# Fitting an antibody to a mixed surface on guanylate kinase

How do you cover a surface that mixes charges, exposed backbone and small greasy patches? Each asks for different chemistry, and burying a polar group without a partner can cost more than a hydrophobic contact repays. That was the problem posed by this site on a guanylate kinase from Mycoplasmatota.

The target sequence was: MLVLIGPSASGKTEIAKILIRDFGMKKLVTYTTRPARPGEQDGIDYHFVTVDEFKALDEAEEFVETTFYNGNYYGSRKRDVDMNKVVVLDPSGLNRLCALFGDSIVTVLLETAAETRIARMRMRGDREEDIARRISGDEAVFAPANMRRIDLVVQNNAADLKQLAADIHRFYCERMKKT

The starting antibody Fv was: VH: DVQLQESGPSLVKPSQTLSLTCSVTGDSSIIANLSWIRKFPGNRLEYMGYVNYEDGTNYNPSLKSRISITRDTSKNQYYLDLNSVTTEDTATYYCANYNFDYWGQGTLVTVSA VL: DIVLTQSPATLSVTPGNSVSLSCRASQSIKDLLHWYQQKSHESPRLLIKYAKTLQSGIPSRFSGSGSGTDFTLSINSVETEDFGMYFCQQDYSYRKTFGGGTKLEIK

The predicted pose of the binder on its target:
């Protein structure tokens, strides 16, 4: 399974979408107790479950890790981890997957220059004090010492996300042949 | 060059809420997850839970929804609330960063009538 | 929960001698076992991550070994500053647990 990791505005979510759309990868679909929003589909956007269903899975240790956020539970299921899937995670989730699944997990860090990330946050309307705080916070969170293993570092300073996705997919396919 | 320090009351009555603050200082003080750990009399350590940089939480189920961990990034402060305490909650309380390589000095909280 | 059993509960040693502290897990935790030292009136100090990885600033007389269920912390030529409590901790499960500790005391 391919794990994409990187700071805010690094392009990791957009690259994941391209990998799914253009390179035939599948999304690792998260379980949530949040009600589906209009236009969301069960099994595609999330596995929408009740709190009781989620807690039953959690008690059975079916999840890689669980998080409670804004009144709802989120978790990715161990049995849903697959060679042809991609996921965007934080360092905690990356470390858990590497520990549980070893070399079947391929990890890619997207690095983007601070000025490029600042420009992207300004374009989406973020406040300047929030931008500064996020740049500083992301440096600490995504430091290499916080991640157990990074298999590839990719510089995302250019606008050609499709080429970056192609390069990442090529690396992933070559790495998976050796396992 | 990151410093963590717990503060709050040293004595809490049974059935009350135990409320502690972890203050974080230093240039590299941003923490992926801020965790709370407690040490009971007799040297038993218990992991209580964390709050991450996106306000996601994960709590030890042994605390049965009595626990709340929150943060205020503008103050570089993290908060522990433990509801409905009993004498069994008497412990030294620590905050620690994601990797558990930085710990606060700990604060003893006694729960007594 | 994954139970970590540390032995011995107390270990008395003369400075200059070497010791080994044991931590046994109730199930395989691969290499997700970490070691901490806690001296009197101090907070815990991370010594070793992932069973074997010595942390920055920790003296080279400390080493870790093992995987699966059986883990060992070794201190080669114990110094007087080394006495205190030693804890193992696992995060193989997201329900992290600690061992009961080993007290290392001089003589």
């Amino acid at each position: 399974m391919l794990v994409l990791i990187g700071p805010s505005a690094s392009g990791k979510t957009e690259i994941a979408k391209i990998l799914i759309r253009d390179f035939g990868m599948k999304k690792l679909v998260t379980y949530t107790t949040r009600p589906a929003r209009p236009g969301e589909q069960d099994g595609i956007d999330y596995h929408f479950v009740t709190v009781d269903e989620f807690k039953a899975l959690d008690e059975a240790e079916e999840f890689v890790e669980t998080t409670f956020y804004n009144g709802n539970y989120y978790g990715s299921r161990k049995r849903d981890v697959d060679m042809n899937k991609v996921v965007v995670l934080d360092p905690s989730g990356l470390n858990r997957l590497c520990a549980l699944f070893g070399d079947s997990i391929v990890t890619v860090l997207l690095e983007t220059a601070a000025e490029t990330r600042i420009a992207r946050m300004r374009m989406r309307g973020d406040r300047e004090e929030d931008i500064a705080r996020r740049i500083s916070g992301d440096e600490a969170v995504f430091a290499p010492a916080n991640m157990r293993r990074i298999d590839l570092v990719v510089q995302n300073n250019a606008a050609d996300l499709k080429q970056l996705a192609a390069d990442i997919h090529r690396f992933y396919c070559e790495r998976m042949k050796k396992t | 060059d990151v410093q963590l320090q717990e503060s709050g009351p040293s004595l809490v009555k049974p059935s009350q809420t135990l409320s502690l603050t972890c203050s974080v200082t230093g240039d590299s003080s941003i923490i992926a997850n801020l965790s709370w750990i407690r040490k009971f009399p007799g040297n038993r350590l218990e992991y209580m839970g964390y709050v991450n940089y996106e306000d996601g939480t994960n709590y030890n189920p042994s605390l049965k929804s009595r626990i709340s961990i929150t943060r205020d990034t503008s103050k570089n402060q993290y908060y522990l609330d433990l509801n409905s305490v009993t004498t069994e909650d008497t412990a030294t309380y620590y905050c620690a960063n994601y990797n558990f390589d930085y710990w606060g000095q700990g604060t003893l909280v006694t729960v007594s009538a | 929960d994954i139970v970590l059993t540390q032995s011995p509960a107390t270990l008395s040693v003369t400075p200059g001698n070497s010791v080994s502290l044991s931590c046994r897990a109730s199930q395989s935790i691969k290499d997700l076992l970490h070691w901490y030292q806690q001296k009197s009136h101090e907070s815990p100090r991370l010594l070793i991550k992932y069973a074997k990885t010595l942390q920055s600033g920790i003296p080279s007389r400390f080493s870790g070994s093992g995987s699966g269920t059986d883990f060992t912390l070794s201190i080669n030529s114990v110094e007087t500053e080394d006495f205190g409590m030693y804890f193992c901790q696992q995060d193989y499960s997201y329900r992290k647990t600690f061992g009961g500790g080993t007290k290392l005391e001089i003589k």

Every structure and verdict here reflects how a computer model saw the interface, and none came from an experiment. Numbering runs sequentially along each chain. Antibody residues carry VH or VL, and unlabelled ones belong to the target. Each round was compared with the baseline, the best design up to that point.

## Around the target strand

We began with VH p.Tyr50Ile, VH p.Tyr53Arg, VH p.Asp55Thr and VL p.Tyr94Pro. VH Tyr50 had hydrogen-bonded to Glu65, VH Tyr53 lay against Val141, and VH Asp55 grazed Phe68 and Tyr69. VL Tyr94 had bonded to Asp58 and rested on Glu65 and Thr66.

The set was predicted to be severely damaging, and no reliable pose emerged. Losing so much aromatic surface and hydrogen bonding was a plausible cause, though no edit could be singled out.

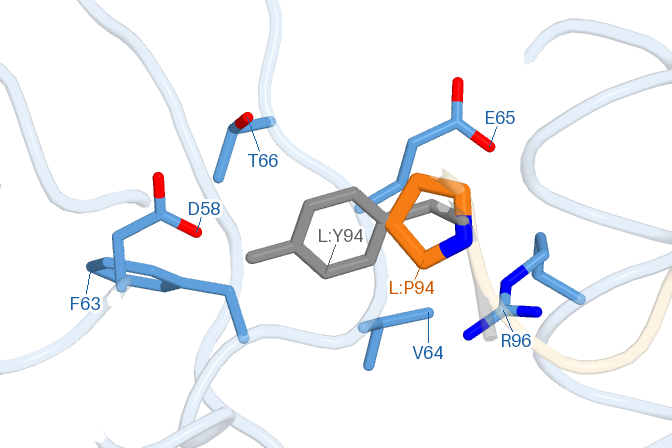
VL p.Tyr94Pro, overlaid on the earlier pose near Asp58, Glu65 and Thr66, with the old side chain gray, the new one orange and target residues blue. Only one of the repeated predictions is pictured each time, with dashes for its possible hydrogen bonds; some don't hold up in repeat predictions, and the text doesn't count them.

Round two tried VH p.Asn52Glu, where the CDR-H2 asparagine only brushed Thr67 and Asp90. The prediction was strongly deleterious, with no trustworthy placement of the antibody. A longer, negative side chain may have been repelled by Asp90.

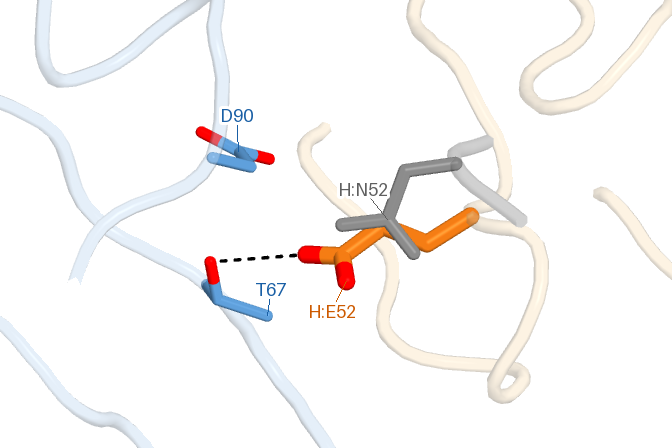
VH p.Asn52Glu beside Thr67 and Asp90.

Round three paired VH p.Gly56Ala with VL p.Asp31Tyr. The glycine had skimmed the strand from Thr67 to Tyr69, and the CDR-L1 aspartate had formed a salt bridge with Arg148.

Together they were predicted to be beneficial, and both entered the baseline. VH Ala56 settled against Thr67 and Tyr69, while VL Tyr31 traded the salt bridge for a hydrogen bond to the Ala99 backbone. Elsewhere, VH Tyr98 gained a bond to Glu65, and VL Arg95 lost one to the Asp58 backbone. The methyl probably filled a small gap, but the credit could not be divided.

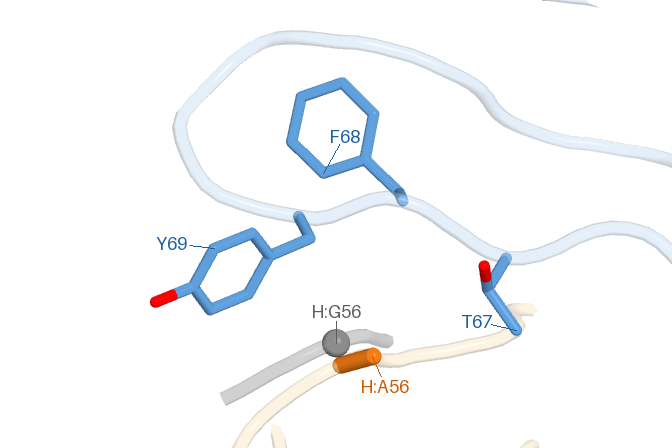
VH p.Gly56Ala with Thr67, Phe68 and Tyr69.

Next came VH p.Tyr50His and VH p.Ala56Phe, replacing the partner of Glu65 and the methyl on Thr67 and Tyr69. This pair was predicted to be highly damaging and left the binding mode uncertain. Perhaps the phenyl ring crowded the strand, or the shorter histidine served poorly in place of tyrosine.

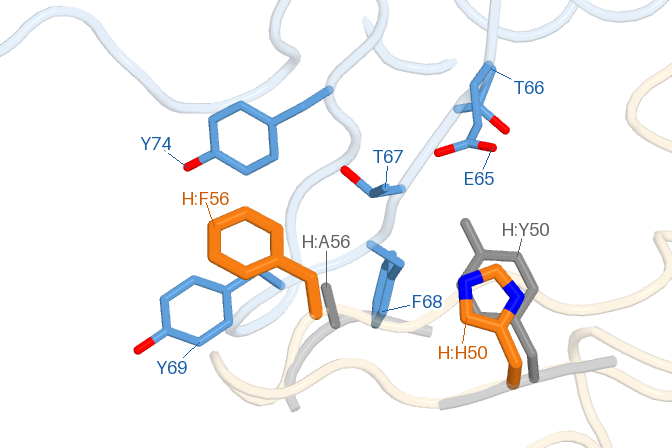
VH p.Ala56Phe and VH p.Tyr50His near Glu65, Thr67 and Tyr69.

## The Val141 patch and its surroundings

Round five made a single CDR-H1 edit, VH p.Ala32Phe, at an alanine that touched Val141. It was predicted to be advantageous and was kept.

The ring reached across Asp90, Pro91, Ser92, Val141 and Asn146. VH Tyr98 switched its hydrogen bond from Glu65 to Asn95, and the bonds from VH Tyr50 to Glu65 and from VH Asn33 to Ser92 disappeared. Filling the space between two helical segments apparently outweighed those polar losses.

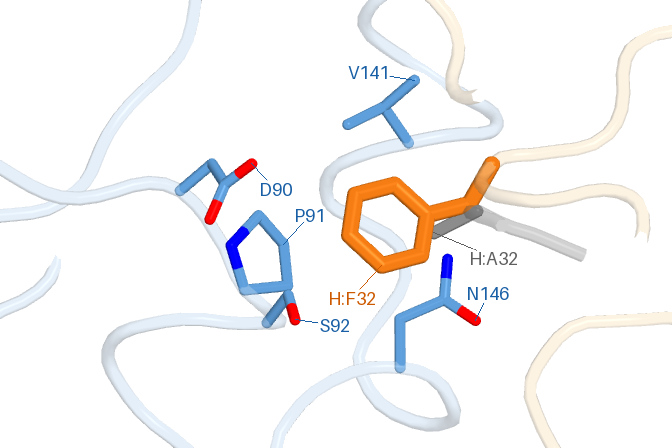
VH p.Ala32Phe among Asp90, Pro91, Ser92, Val141 and Asn146.

Round six combined VH p.Tyr53Phe, VH p.Tyr98Ile, VL p.Lys30Arg and VL p.Ser93Lys. VH Tyr53 had rested on Asp90 and Val141, and VH Tyr98 had covered Ser92 while bonding to Asn95. VL Lys30 had bonded to the Leu100 backbone, and VL Ser93 lightly touched Glu61 and Arg96.

A strongly deleterious prediction followed, without a dependable pose. Isoleucine could not have kept the Asn95 bond, and a lysine near Arg96 risked repulsion, but the cause stayed unresolved.

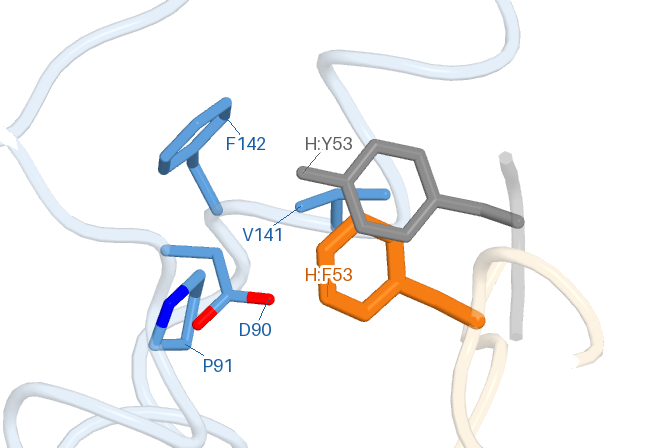
VH p.Tyr53Phe near Asp90, Pro91, Val141 and Phe142.

Round seven turned to VH p.Ile30Thr, where the CDR-H1 isoleucine had only glancing contact with Ala140. The edit was predicted to be beneficial and joined the baseline. Threonine merely brushed Asn146, so the contacts did not explain the gain. A smaller, polar residue may simply have suited this edge.

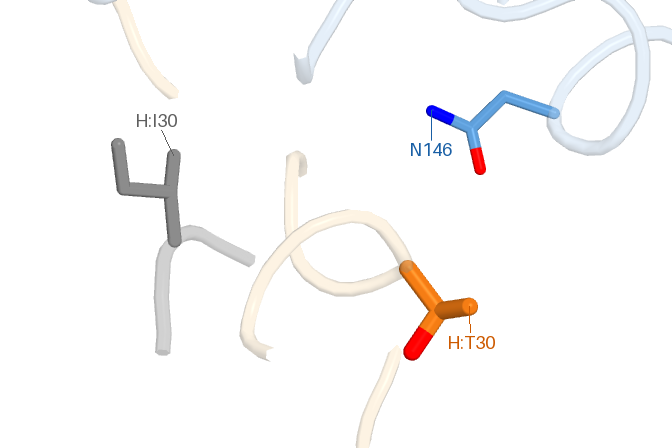
VH p.Ile30Thr near Asn146, with the old binder overlaid on the new pose.

## The Arg96 helix and the neighbouring aromatic contacts

In CDR-L3, VL p.Asp91Asn altered a residue whose backbone hydrogen-bonded to Arg96. Round eight was predicted to be severely damaging, and the model found no convincing pose. Asparagine has the same backbone, so that bond offered no explanation. The carboxylate may have supported the loop's shape or complemented nearby positive charge.

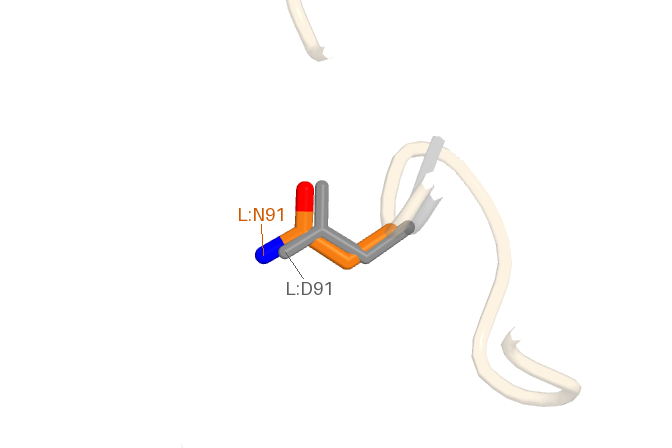
VL p.Asp91Asn overlaid on the earlier pose, with no target residue close enough to be drawn.

Round nine, VH p.Phe32Tyr, added a hydroxyl to the ring then lying on Pro91, Ser92, Val141 and Asn146. It was predicted to be deleterious. Tyrosine kept the other contacts but lost Ser92, although VH Tyr50 regained its bond to Glu65. The space seemed to favor a ring without a polar tip.

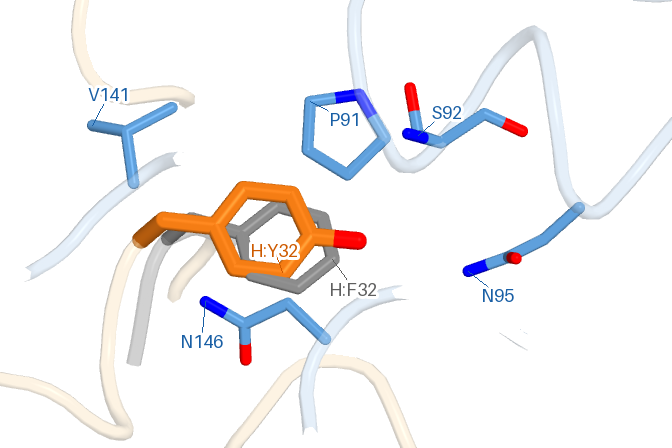
VH p.Phe32Tyr with Pro91, Ser92, Val141 and Asn146.

Round ten introduced VL p.Leu32Lys at the CDR-L1 leucine that leaned on Ala99. Here the prediction was highly damaging, and the complex could not be placed with confidence. A charge was presumably a poor match for the nonpolar surface of Ala99 and Leu100.

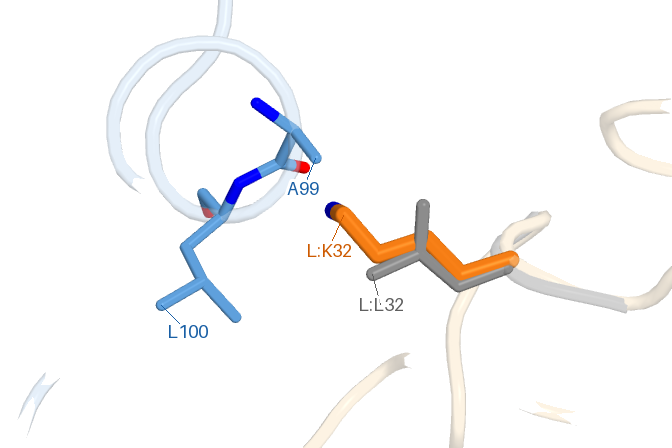
VL p.Leu32Lys, overlaid on the earlier pose beside Ala99 and Leu100.

Round eleven tested VH p.Tyr53Phe alone, at the tyrosine against Asp90 and Val141. The edit was predicted to be deleterious, though less so than the set in round six. Phenylalanine touched the same residues, leaving no visible reason for the decline. The hydroxyl may have suited the polar surroundings of Asp90.

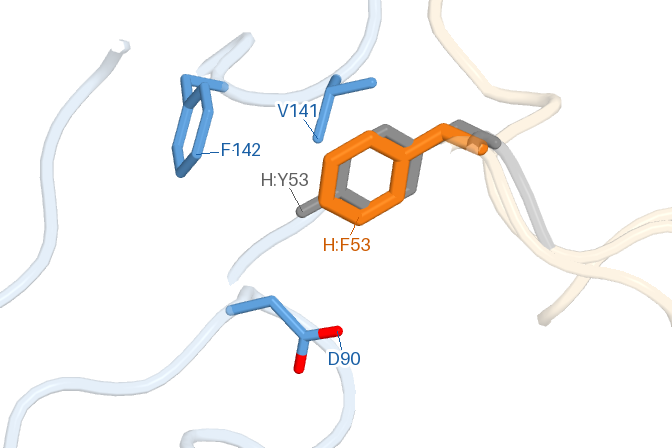
VH p.Tyr53Phe beside Asp90, Val141 and Phe142.

## The charged edges and CDR-H3

Round twelve made VL p.Arg95Gln. This CDR-L3 arginine had lain against Asp58, forming a salt bridge and a hydrogen bond to its backbone. The change was predicted to be strongly damaging. Glutamine held no stable target contact, and VH Ser29 lost its backbone bond to Asn146. This acidic edge probably needed arginine's charge and reach.

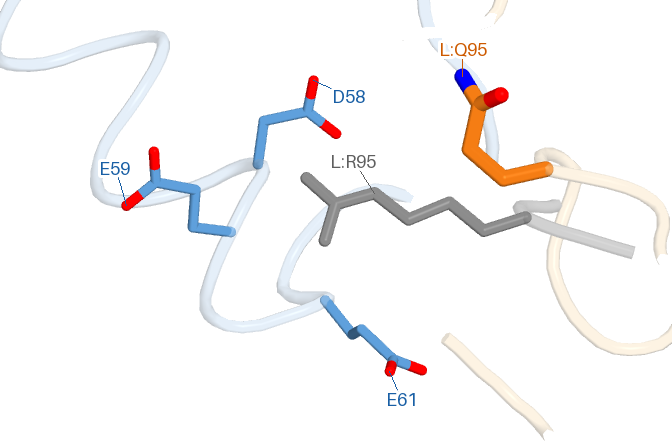
VL p.Arg95Gln near Asp58, Glu59 and Glu61.

Round thirteen brought together VH p.Asn33His, VH p.Asn99Asp, VL p.Tyr31Asp and VL p.Ser93Gly. VH Asn33 had grazed Ser92, and VL Ser93 had hydrogen-bonded to Glu61. By then, neither VH Asn99 nor VL Tyr31 made lasting contact with the target.

The combination was predicted to be advantageous, and all four edits were carried forward. VL Asp31 restored the Arg148 salt bridge, and the VL Gly93 backbone bonded to Arg96. VH His33 still only grazed Ser92, while VH Asp99 brushed Ala145 and Asn146.

The surroundings shifted too. VH Thr30 met Gly137, VH Phe32 exchanged Asn146 for Asp90, and VL Lys30 bonded to the Ala99 backbone, while VH Ser29 let go of Ala140 and Asn146. Better pairing with the target's arginines was a reasonable explanation, but no edit was isolated.

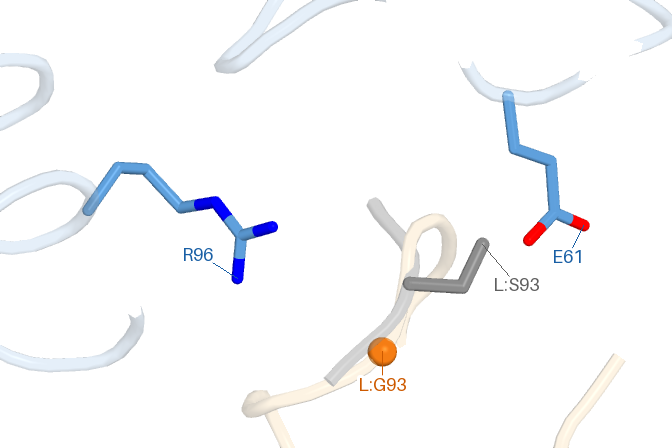
VL p.Ser93Gly with Glu61 and Arg96.

Round fourteen tried VH p.Tyr98Gln, where the CDR-H3 tyrosine covered Ser92 and Asn146 and bonded to Asn95. It was predicted to be deleterious. Glutamine kept only a faint touch on Asn146. VH Phe32 moved from Asp90 to Asn146, VH Thr30 left Gly137, and VH Glu54 came close to the like-charged Asp90. The tyrosine had likely both made contacts and steadied its neighbours.

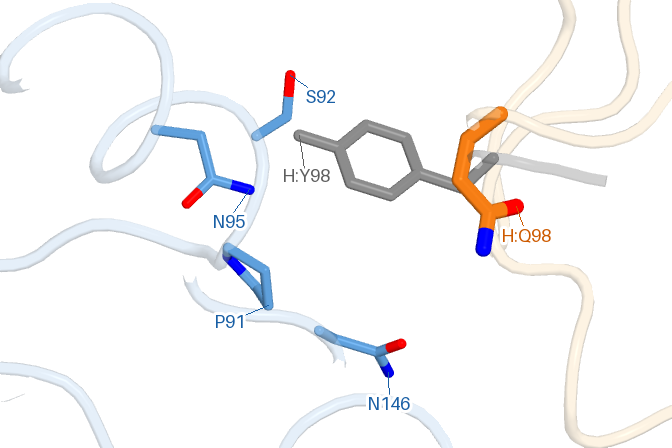
VH p.Tyr98Gln near Pro91, Ser92, Asn95 and Asn146.

## The whole interface

The best design came from round thirteen. It was predicted to be far better than the start, with a confidently modelled interface. It carried VH p.Ile30Thr, p.Ala32Phe, p.Asn33His, p.Gly56Ala and p.Asn99Asp, together with VL p.Ser93Gly.

Its sequence was: VH: DVQLQESGPSLVKPSQTLSLTCSVTGDSSTIFHLSWIRKFPGNRLEYMGYVNYEDATNYNPSLKSRISITRDTSKNQYYLDLNSVTTEDTATYYCANYDFDYWGQGTLVTVSA VL: DIVLTQSPATLSVTPGNSVSLSCRASQSIKDLLHWYQQKSHESPRLLIKYAKTLQSGIPSRFSGSGSGTDFTLSINSVETEDFGMYFCQQDYGYRKTFGGGTKLEIK

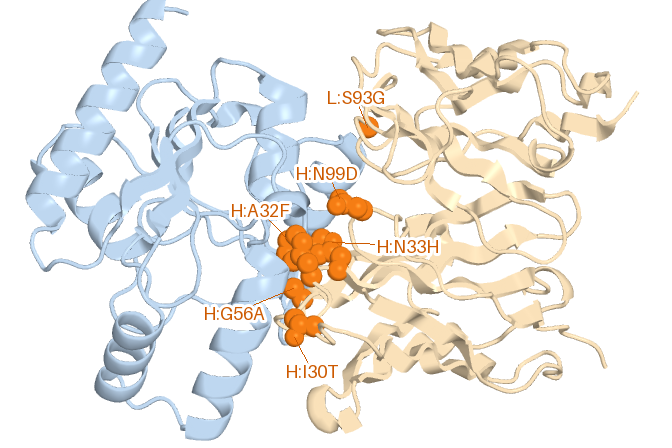
The final complex, with the target pale blue, the binder pale orange and side chains that differ from the start as orange spheres.

So what did this target want? The predictions favored aromatic rings around Pro91, Ser92 and Val141: phenylalanine at VH 32, and tyrosines at VH 53 and VH 98. Along the strand, the favored design placed a small alanine at VH 56, while VH Thr57 and VH Asn58 hydrogen-bonded to Phe68 and Thr66. At the edge, VH 30 did better with threonine than isoleucine.

On the light chain, the predictions favored leucine at VL 32 against Ala99 and aspartate at VL 91, with the backbone of VL 91 to 93 holding Arg96. VL Arg95 and VL Tyr94 met the acidic Asp58 and Glu61 edge, and VL Asp31 paired with Arg148.

The predictions argued against an acid beside Asp90, a charge against Ala99, and neutralizing VL 91 or VL 95. Even one hydroxyl mattered, and the modelled interface favored leaving it off the ring at VH 32 and keeping it at VH 53.